# Substitutions in a minibinder designed against an MmcQ/YjbR family protein

The binder covered a surface of strands and loops on an MmcQ/YjbR family DNA-binding protein from Bacteroidales. One loop presented a proline, a phenylalanine and two aspartates, another was rich in aromatic residues, and the neighboring strands supplied lysines. The 80-residue helical binder met this surface mainly through its second and third helices and the loop between them.

Target sequence: MNIEDVRLECVSCHPAVEETFPFDDTNLVMKIGGKMFALLPLDNPDTISLKCDPALAVELRERYAGINPAWHFNKVHWIQIDISSVPDDVIRAQVAMSFSLVADKLTRKAKASLGL

Starting binder sequence: SKKKKKKERGRRERKRLIRRTYKREISLYGEGVPNSVKKQILKDLLALVDDFEEAGPEFIEQVVKKRTRKGLAKAKKEQQ

All structures and effects were computed, and none was measured experimentally. Every substitution was made in the binder, and each candidate was compared with its parent, the best design at that point.

## 1. p.Phe52Val

Phe52, in helix 2, packed against target Phe23. With p.Phe52Val, predicted binding was reduced. Valine still reached Phe23, but probably covered it less fully than an aromatic ring. Elsewhere, binder Lys66 gained a salt bridge to target Asp24, and binder Glu54 lost contact with target Met36.

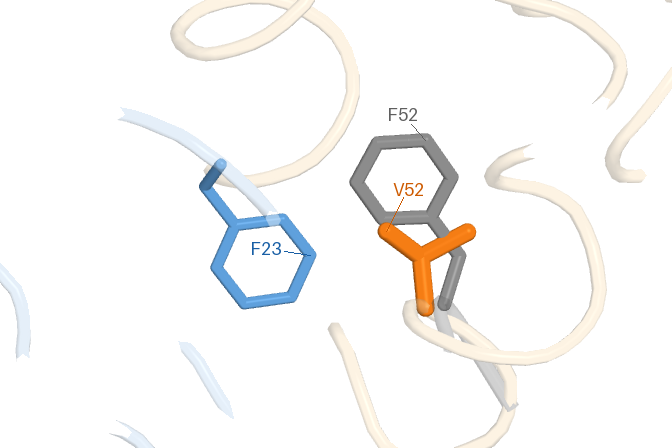
The p.Phe52Val substitution beside target Phe23, with the old side chain in gray, the new one in orange and target residues in blue. Throughout, dashed lines are the polar contacts of just the one model drawn; the description keeps to bonds found in a majority of the models.

## 2. p.Ala55Leu and p.Phe59Met

Loop residue Ala55 grazed target His72 and Phe73, while Phe59 in helix 3 packed against both and against Phe23. Together, the substitutions were predicted to be neutral, and the parent was kept. Met59 retained only His72, but Leu55 packed against Phe23 and Phe73, possibly compensating for the missing ring.

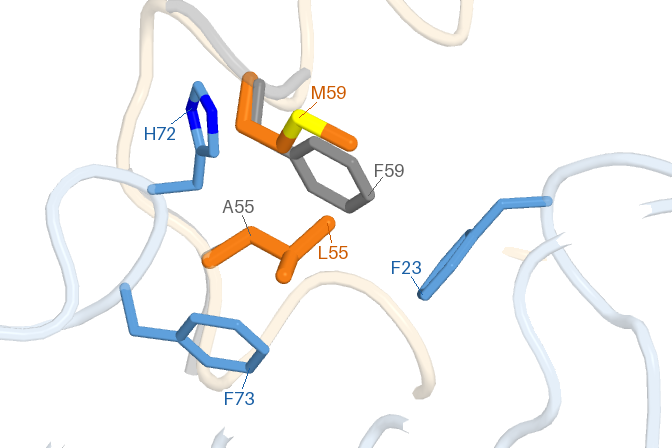
p.Ala55Leu and p.Phe59Met with target Phe23, His72 and Phe73.

## 3. p.Lys7Ala and p.Phe52Tyr

Lys7 in helix 1 lay near the like-charged target Lys35, and Phe52 rested on target Phe23. This pair was expected to reduce affinity greatly. Ala7 made no stable target contact, Tyr52 still met Phe23, and binder Phe59 lost target Phe73. Any relief of charge repulsion was apparently outweighed, although this candidate could not separate the two effects.

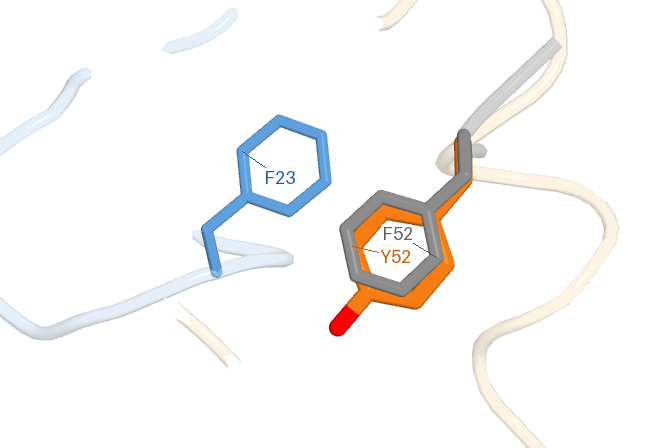
p.Phe52Tyr beside target Phe23.

## 4. p.Leu48Phe

Leu48, in helix 2, packed against target Pro22. The candidate carrying phenylalanine here was far less likely to bind, by the model. Phe48 also contacted Pro22, so no lost contact explained the result. A rigid ring may have fitted poorly in space suited to an aliphatic side chain.

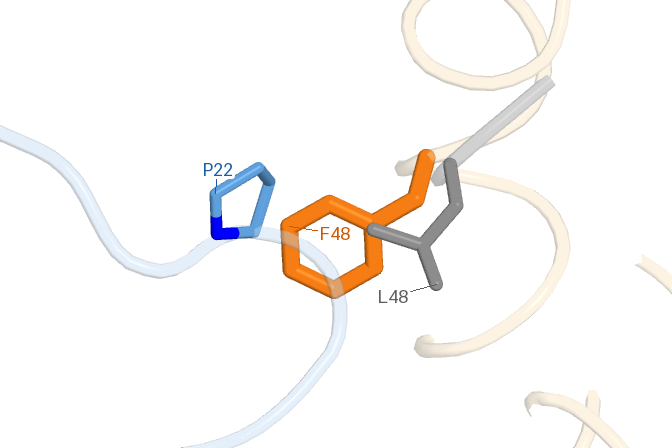
p.Leu48Phe next to target Pro22.

## 5. p.Lys70Tyr

Lys70, in helix 3, made only marginal contact with target Asp25. Predicted binding was essentially unchanged by tyrosine, which was not carried forward. Tyr70 had no persistent target partner, suggesting that this peripheral position contributed little in this parent.

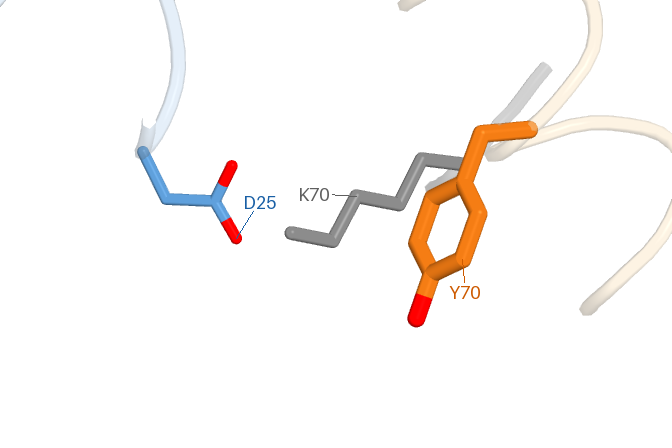
p.Lys70Tyr and target Asp25.

## 6. p.Asp51Glu

Asp51, in helix 2, packed against target Pro22 and Phe23 and formed a salt bridge with target Lys31. Lengthening it to glutamate improved predicted binding, and the candidate became the parent. Glu51 kept all three partners, while binder Phe59 lost target Phe73. The contacts offered no clear explanation, but the extra methylene may have let the carboxylate meet the lysine with less strain.

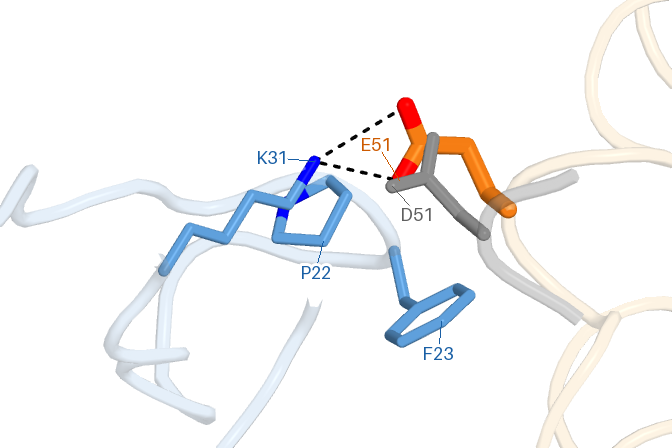
p.Asp51Glu with target Pro22, Phe23 and Lys31.

## 7. p.Glu58Tyr

Glu58, in helix 3, only brushed target Trp71. Its replacement with tyrosine was predicted to be deleterious. Tyr58 did pack against Trp71, so the added aromatic contact was not enough to help. Losing a charged residue that suits an exposed helix may have cost more than the packing returned.

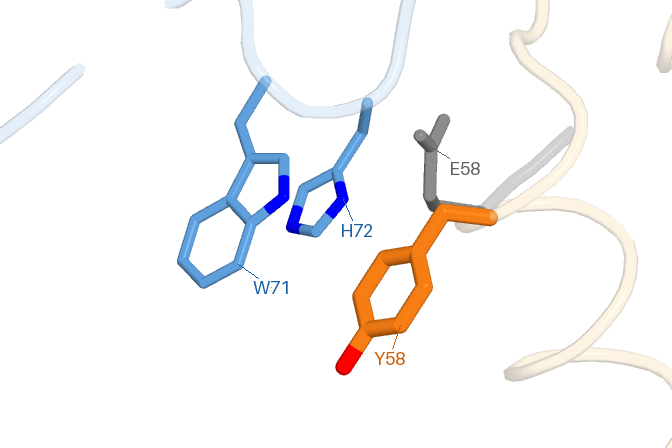
p.Glu58Tyr near target Trp71 and His72.

## 8. p.Glu54Gln

Loop residue Glu54 formed a salt bridge with target Lys51, packed against target Phe73 and Trp78, and hydrogen-bonded to Trp78 and, backbone to backbone, to Asn74. The change to glutamine was expected to reduce affinity. Gln54 preserved both hydrogen bonds and packed against target Met36 and Trp78, but lost the salt bridge and the Phe73 contact. Because the two side chains are similar in shape, the missing charge was the likeliest cause.

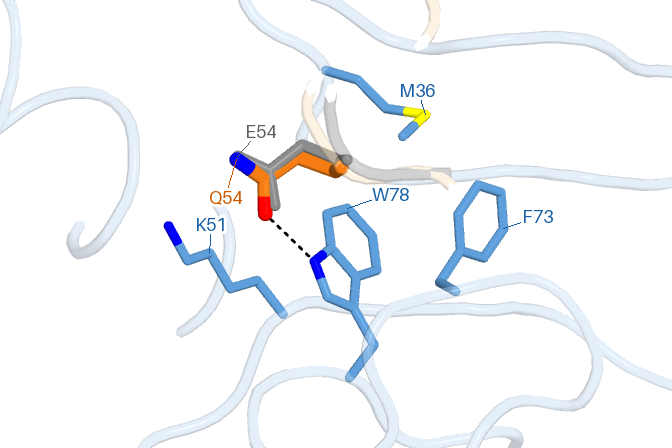
p.Glu54Gln among target Met36, Lys51, Phe73 and Trp78.

## 9. p.Phe59Met

In the current parent, Phe59 lay against target Phe23, Trp71 and His72. Methionine, this time introduced alone, reduced predicted binding. Met59 contacted Phe23, His72 and Phe73 but not Trp71. A flexible chain probably filled this aromatic site less well than a flat ring. That was consistent with compensation by Leu55 in candidate 2, although the parents differed.

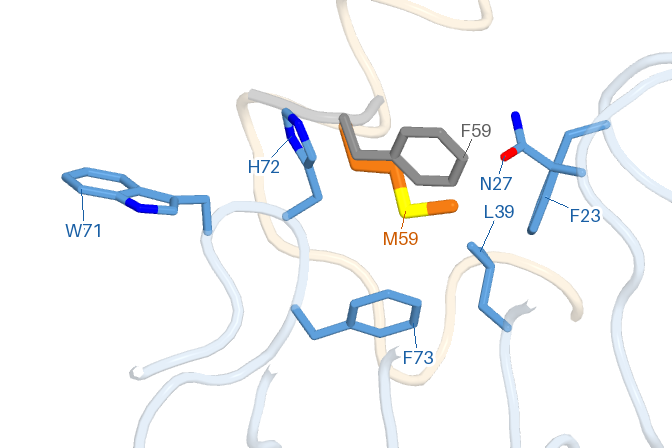
p.Phe59Met with target Phe23, Asn27, Leu39, Trp71, His72 and Phe73.

## 10. p.Glu51Gln

Glu51 paired with target Lys31 and packed against target Pro22 and Phe23. By the model, the glutamine variant was less likely to bind. The packing survived, but the salt bridge became a hydrogen bond. The advantage of glutamate therefore seemed to depend on charge as well as length.

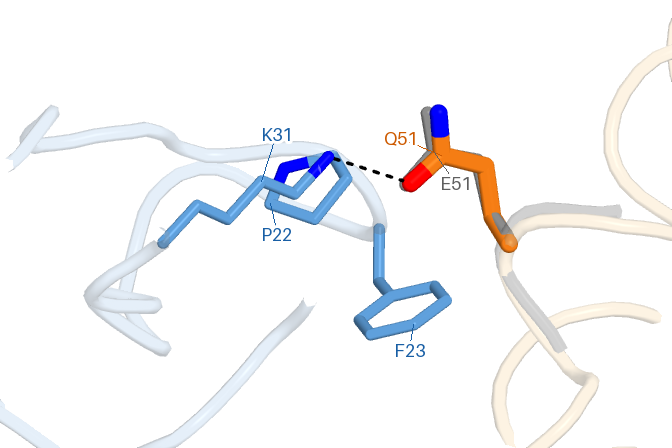
p.Glu51Gln beside target Pro22, Phe23 and Lys31.

## 11. p.Glu51Asp and p.Phe52Tyr

Glu51 contacted target Pro22, Phe23 and Lys31, and the adjacent Phe52 shared Phe23. The combination was predicted to be highly damaging. Both new residues kept the same partners, including the salt bridge, so the contacts did not account for the decline. Restoring aspartate undid the substitution from candidate 6, and tyrosine may have added a separate penalty.

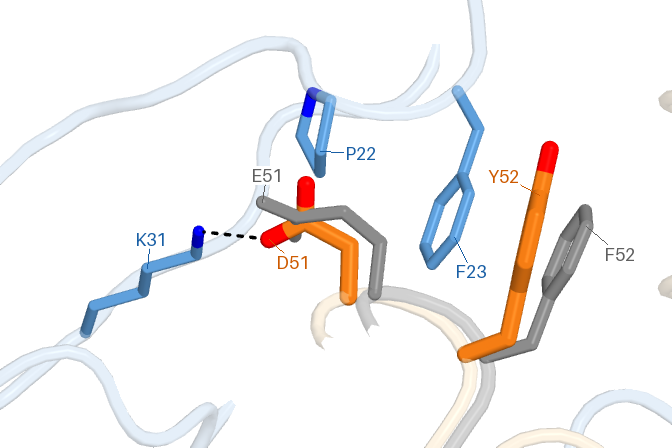
p.Glu51Asp and p.Phe52Tyr with target Pro22, Phe23 and Lys31.

## 12. p.Arg67Tyr

From helix 3, Arg67 hydrogen-bonded to the backbone of target Pro22 and Phe23. Predicted binding was reduced when tyrosine took its place. Tyr67 formed no lasting target contact. Arginine's long side chain ends in several hydrogen-bond donors well suited to backbone carbonyls, an arrangement tyrosine probably could not reproduce.

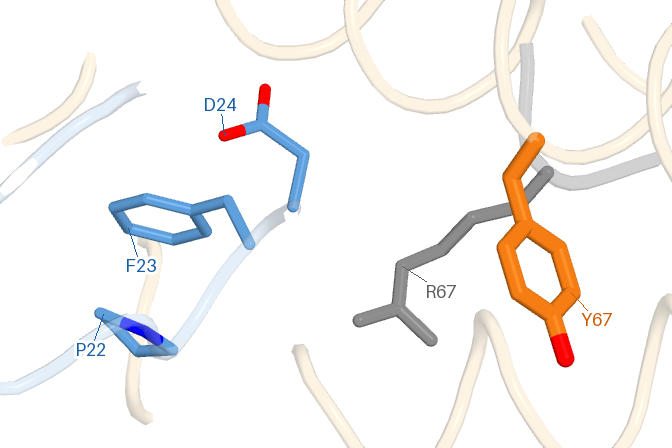
p.Arg67Tyr near target Pro22, Phe23 and Asp24.

## 13. p.Glu54Ser and p.Arg67Phe

Glu54 engaged target Lys51, Phe73, Asn74 and Trp78, while Arg67 held the backbone of target Pro22 and Phe23. Replacing both was expected to reduce affinity sharply. Ser54 retained only packing against Trp78, and Phe67 made no stable contact with the target. Polar anchors had been removed at two separate sites, and both losses probably contributed.

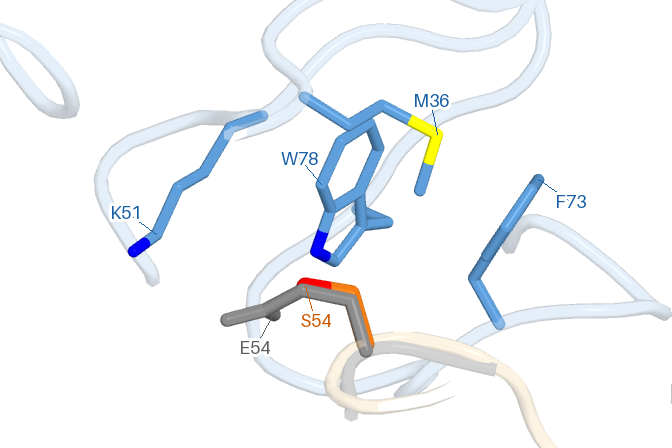
p.Glu54Ser with target Met36, Lys51, Phe73 and Trp78.

## 14. p.Leu48Met and p.Glu53Asp

Leu48 now lay at the edge of contact with target Pro22, and loop residue Glu53 formed a salt bridge with target Lys35. The pair was predicted to be tolerated, with no clear gain, and was not adopted. Met48 packed against target Phe23, whereas the shorter Asp53 lost the salt bridge. Either both effects were small or they offset each other.

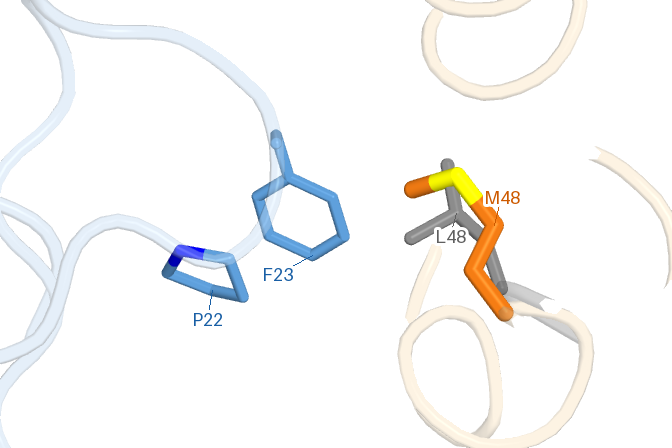
p.Leu48Met beside target Pro22 and Phe23.

## 15. p.Phe52Tyr

Phe52, which packed against target Phe23, was changed to tyrosine with no accompanying substitution. Predicted binding was greatly reduced. Tyr52 maintained the contact, so the reason could only be inferred: the added hydroxyl may have been crowded or buried without a partner. This substitution alone could plausibly have explained much of the decline in candidates 3 and 11.

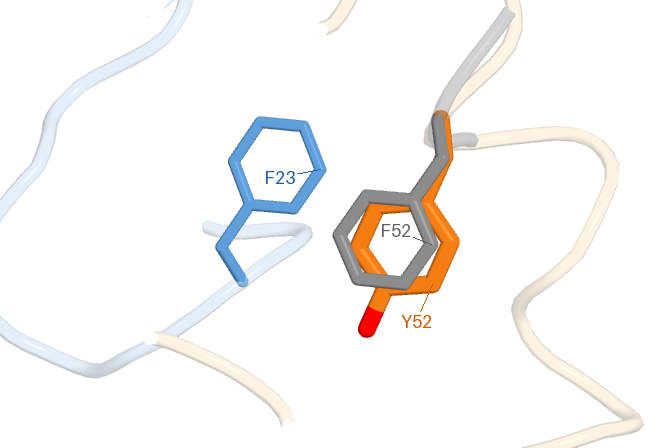
p.Phe52Tyr against target Phe23.

## 16. p.Leu28Glu and p.Tyr29His

Leu28 and Tyr29 sat in helix 1, and neither had a regular contact with the target. Their joint replacement was predicted to be beneficial, and this candidate became the parent. Glu28 and His29 also stayed clear of the target, so interface contacts did not explain the gain. The more polar pair may have favored the binder's own fold, but neither substitution was tested separately.

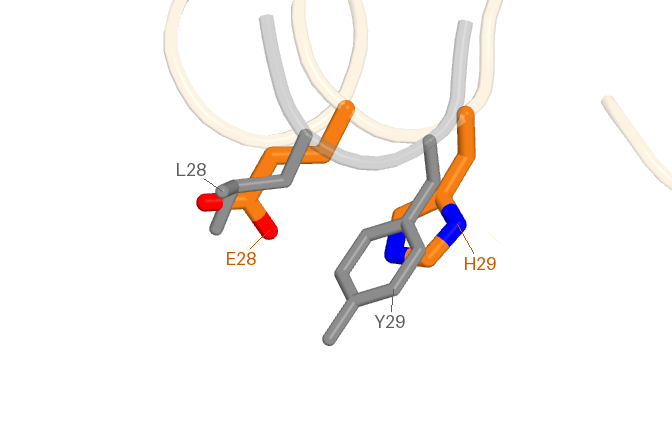
p.Leu28Glu and p.Tyr29His, with no target residue close enough to be drawn.

## 17. p.Glu54Gln and p.Ala55Gly

Glu54 bridged to target Lys51 amid its contacts with Phe73, Asn74 and Trp78, and Ala55 lightly touched target His72 and Phe73. With both changed, the model rated binding much less likely. Gln54 again kept its hydrogen bonds but lost the salt bridge, while Gly55 remained in marginal contact. Binder Phe59 also lost target Trp71, although binder Lys66 gained a salt bridge to target Asp24. Glycine may have loosened the loop and compounded the loss of charge.

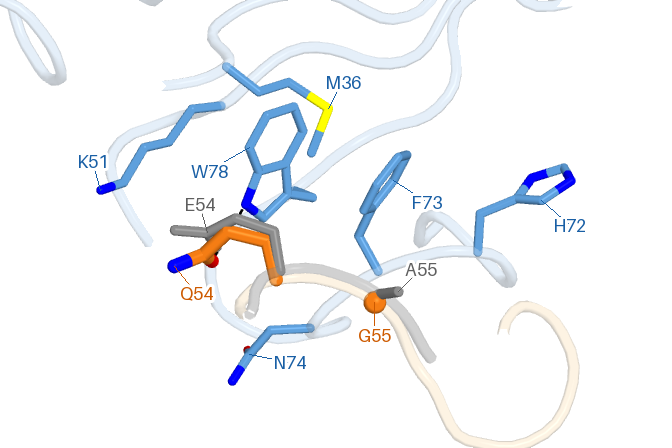
p.Glu54Gln and p.Ala55Gly with target Met36, Lys51, His72, Phe73, Asn74 and Trp78.

## 18. p.Leu48Phe and p.Glu54Lys

Leu48 grazed target Pro22, and Glu54 held its salt bridge to target Lys51 and its neighboring contacts. These substitutions were predicted to be severely deleterious. The complex could not be modelled with confidence, so no new contacts were assigned. Lys54 would presumably have repelled target Lys51, and Phe48 had already been unfavorable alone.

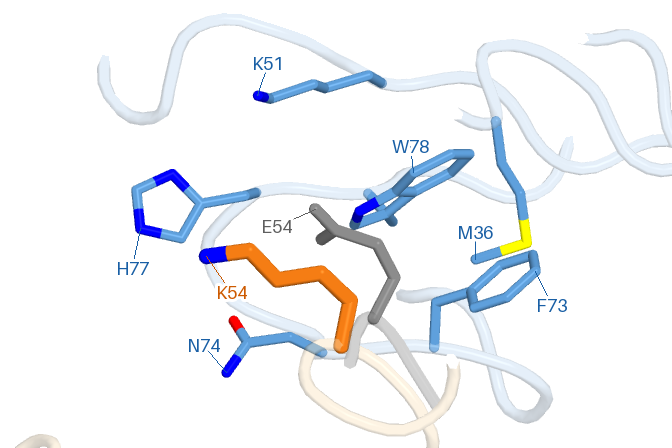
p.Glu54Lys with target Met36, Lys51, Phe73, Asn74, His77 and Trp78.

## 19. p.Leu48Ile and p.Gly56Thr

Leu48 had little contact with target Pro22, and loop residue Gly56 made a backbone-to-backbone hydrogen bond with target His72. The pair was expected to enhance affinity and was retained. Ile48 stayed peripheral. Thr56 preserved the backbone bond, added hydrogen bonds to the backbone of target Trp71 and His72, and packed against His72 and Phe73. Binder Lys66 gained a salt bridge to target Asp24, while binder Glu54 lost target Phe73. Threonine's hydroxyl and methyl groups offered a plausible explanation, but its effect was not isolated from that of Ile48.

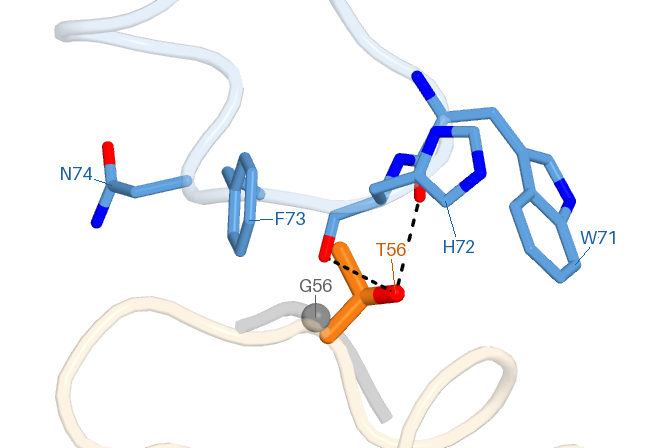
p.Gly56Thr with target Trp71, His72, Phe73 and Asn74.

## The final design

Candidate 19 was the best design overall, carrying p.Leu28Glu, p.Tyr29His, p.Leu48Ile, p.Asp51Glu and p.Gly56Thr. Its predicted binding was greatly improved over the starting design, and its interface was modelled with confidence.

Final binder sequence: SKKKKKKERGRRERKRLIRRTYKREISEHGEGVPNSVKKQILKDLLAIVDEFEEATPEFIEQVVKKRTRKGLAKAKKEQQ

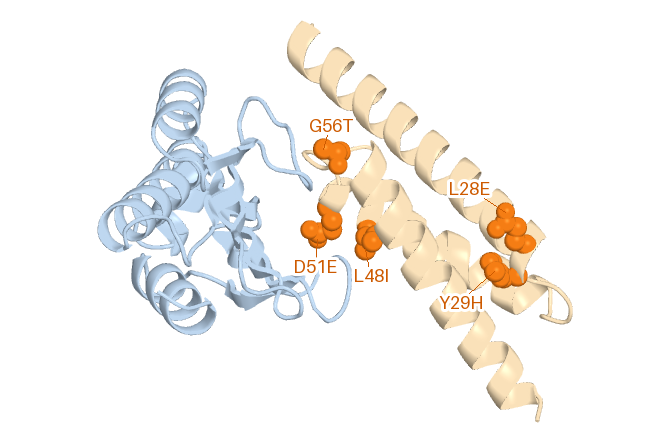
The final complex, with the target in pale blue, the binder in pale orange and side chains that differ from the start as orange spheres.

## What the predictions favored for this target

The predictions favored a nonpolar core around target Phe23, supplied by binder Phe52, Phe59 and Val63. Phe59 also reached target Leu39, Trp71, His72 and Phe73 in the final model. Around this core, they favored glutamates at binder positions 51 and 54, facing target Lys31 and Lys51 respectively, and Arg67 against the backbone of target Pro22 and Phe23. Threonine at 56, which both hydrogen-bonded to and packed against the target's aromatic loop, was favored in combination with isoleucine at 48.

Binder Lys66 and Lys70 finally paired with target Asp24 and Asp25, although position 70 had earlier tolerated replacement. The polar pair at 28 and 29 helped in the model without touching the target.

The predictions argued against removing the negative charge at 51 or 54, giving up the phenylalanine at 59 without compensation, or placing valine or especially tyrosine at 52. Added aromatic bulk was no general remedy: phenylalanine at 48 and tyrosine at 58 or 67 each reduced predicted binding.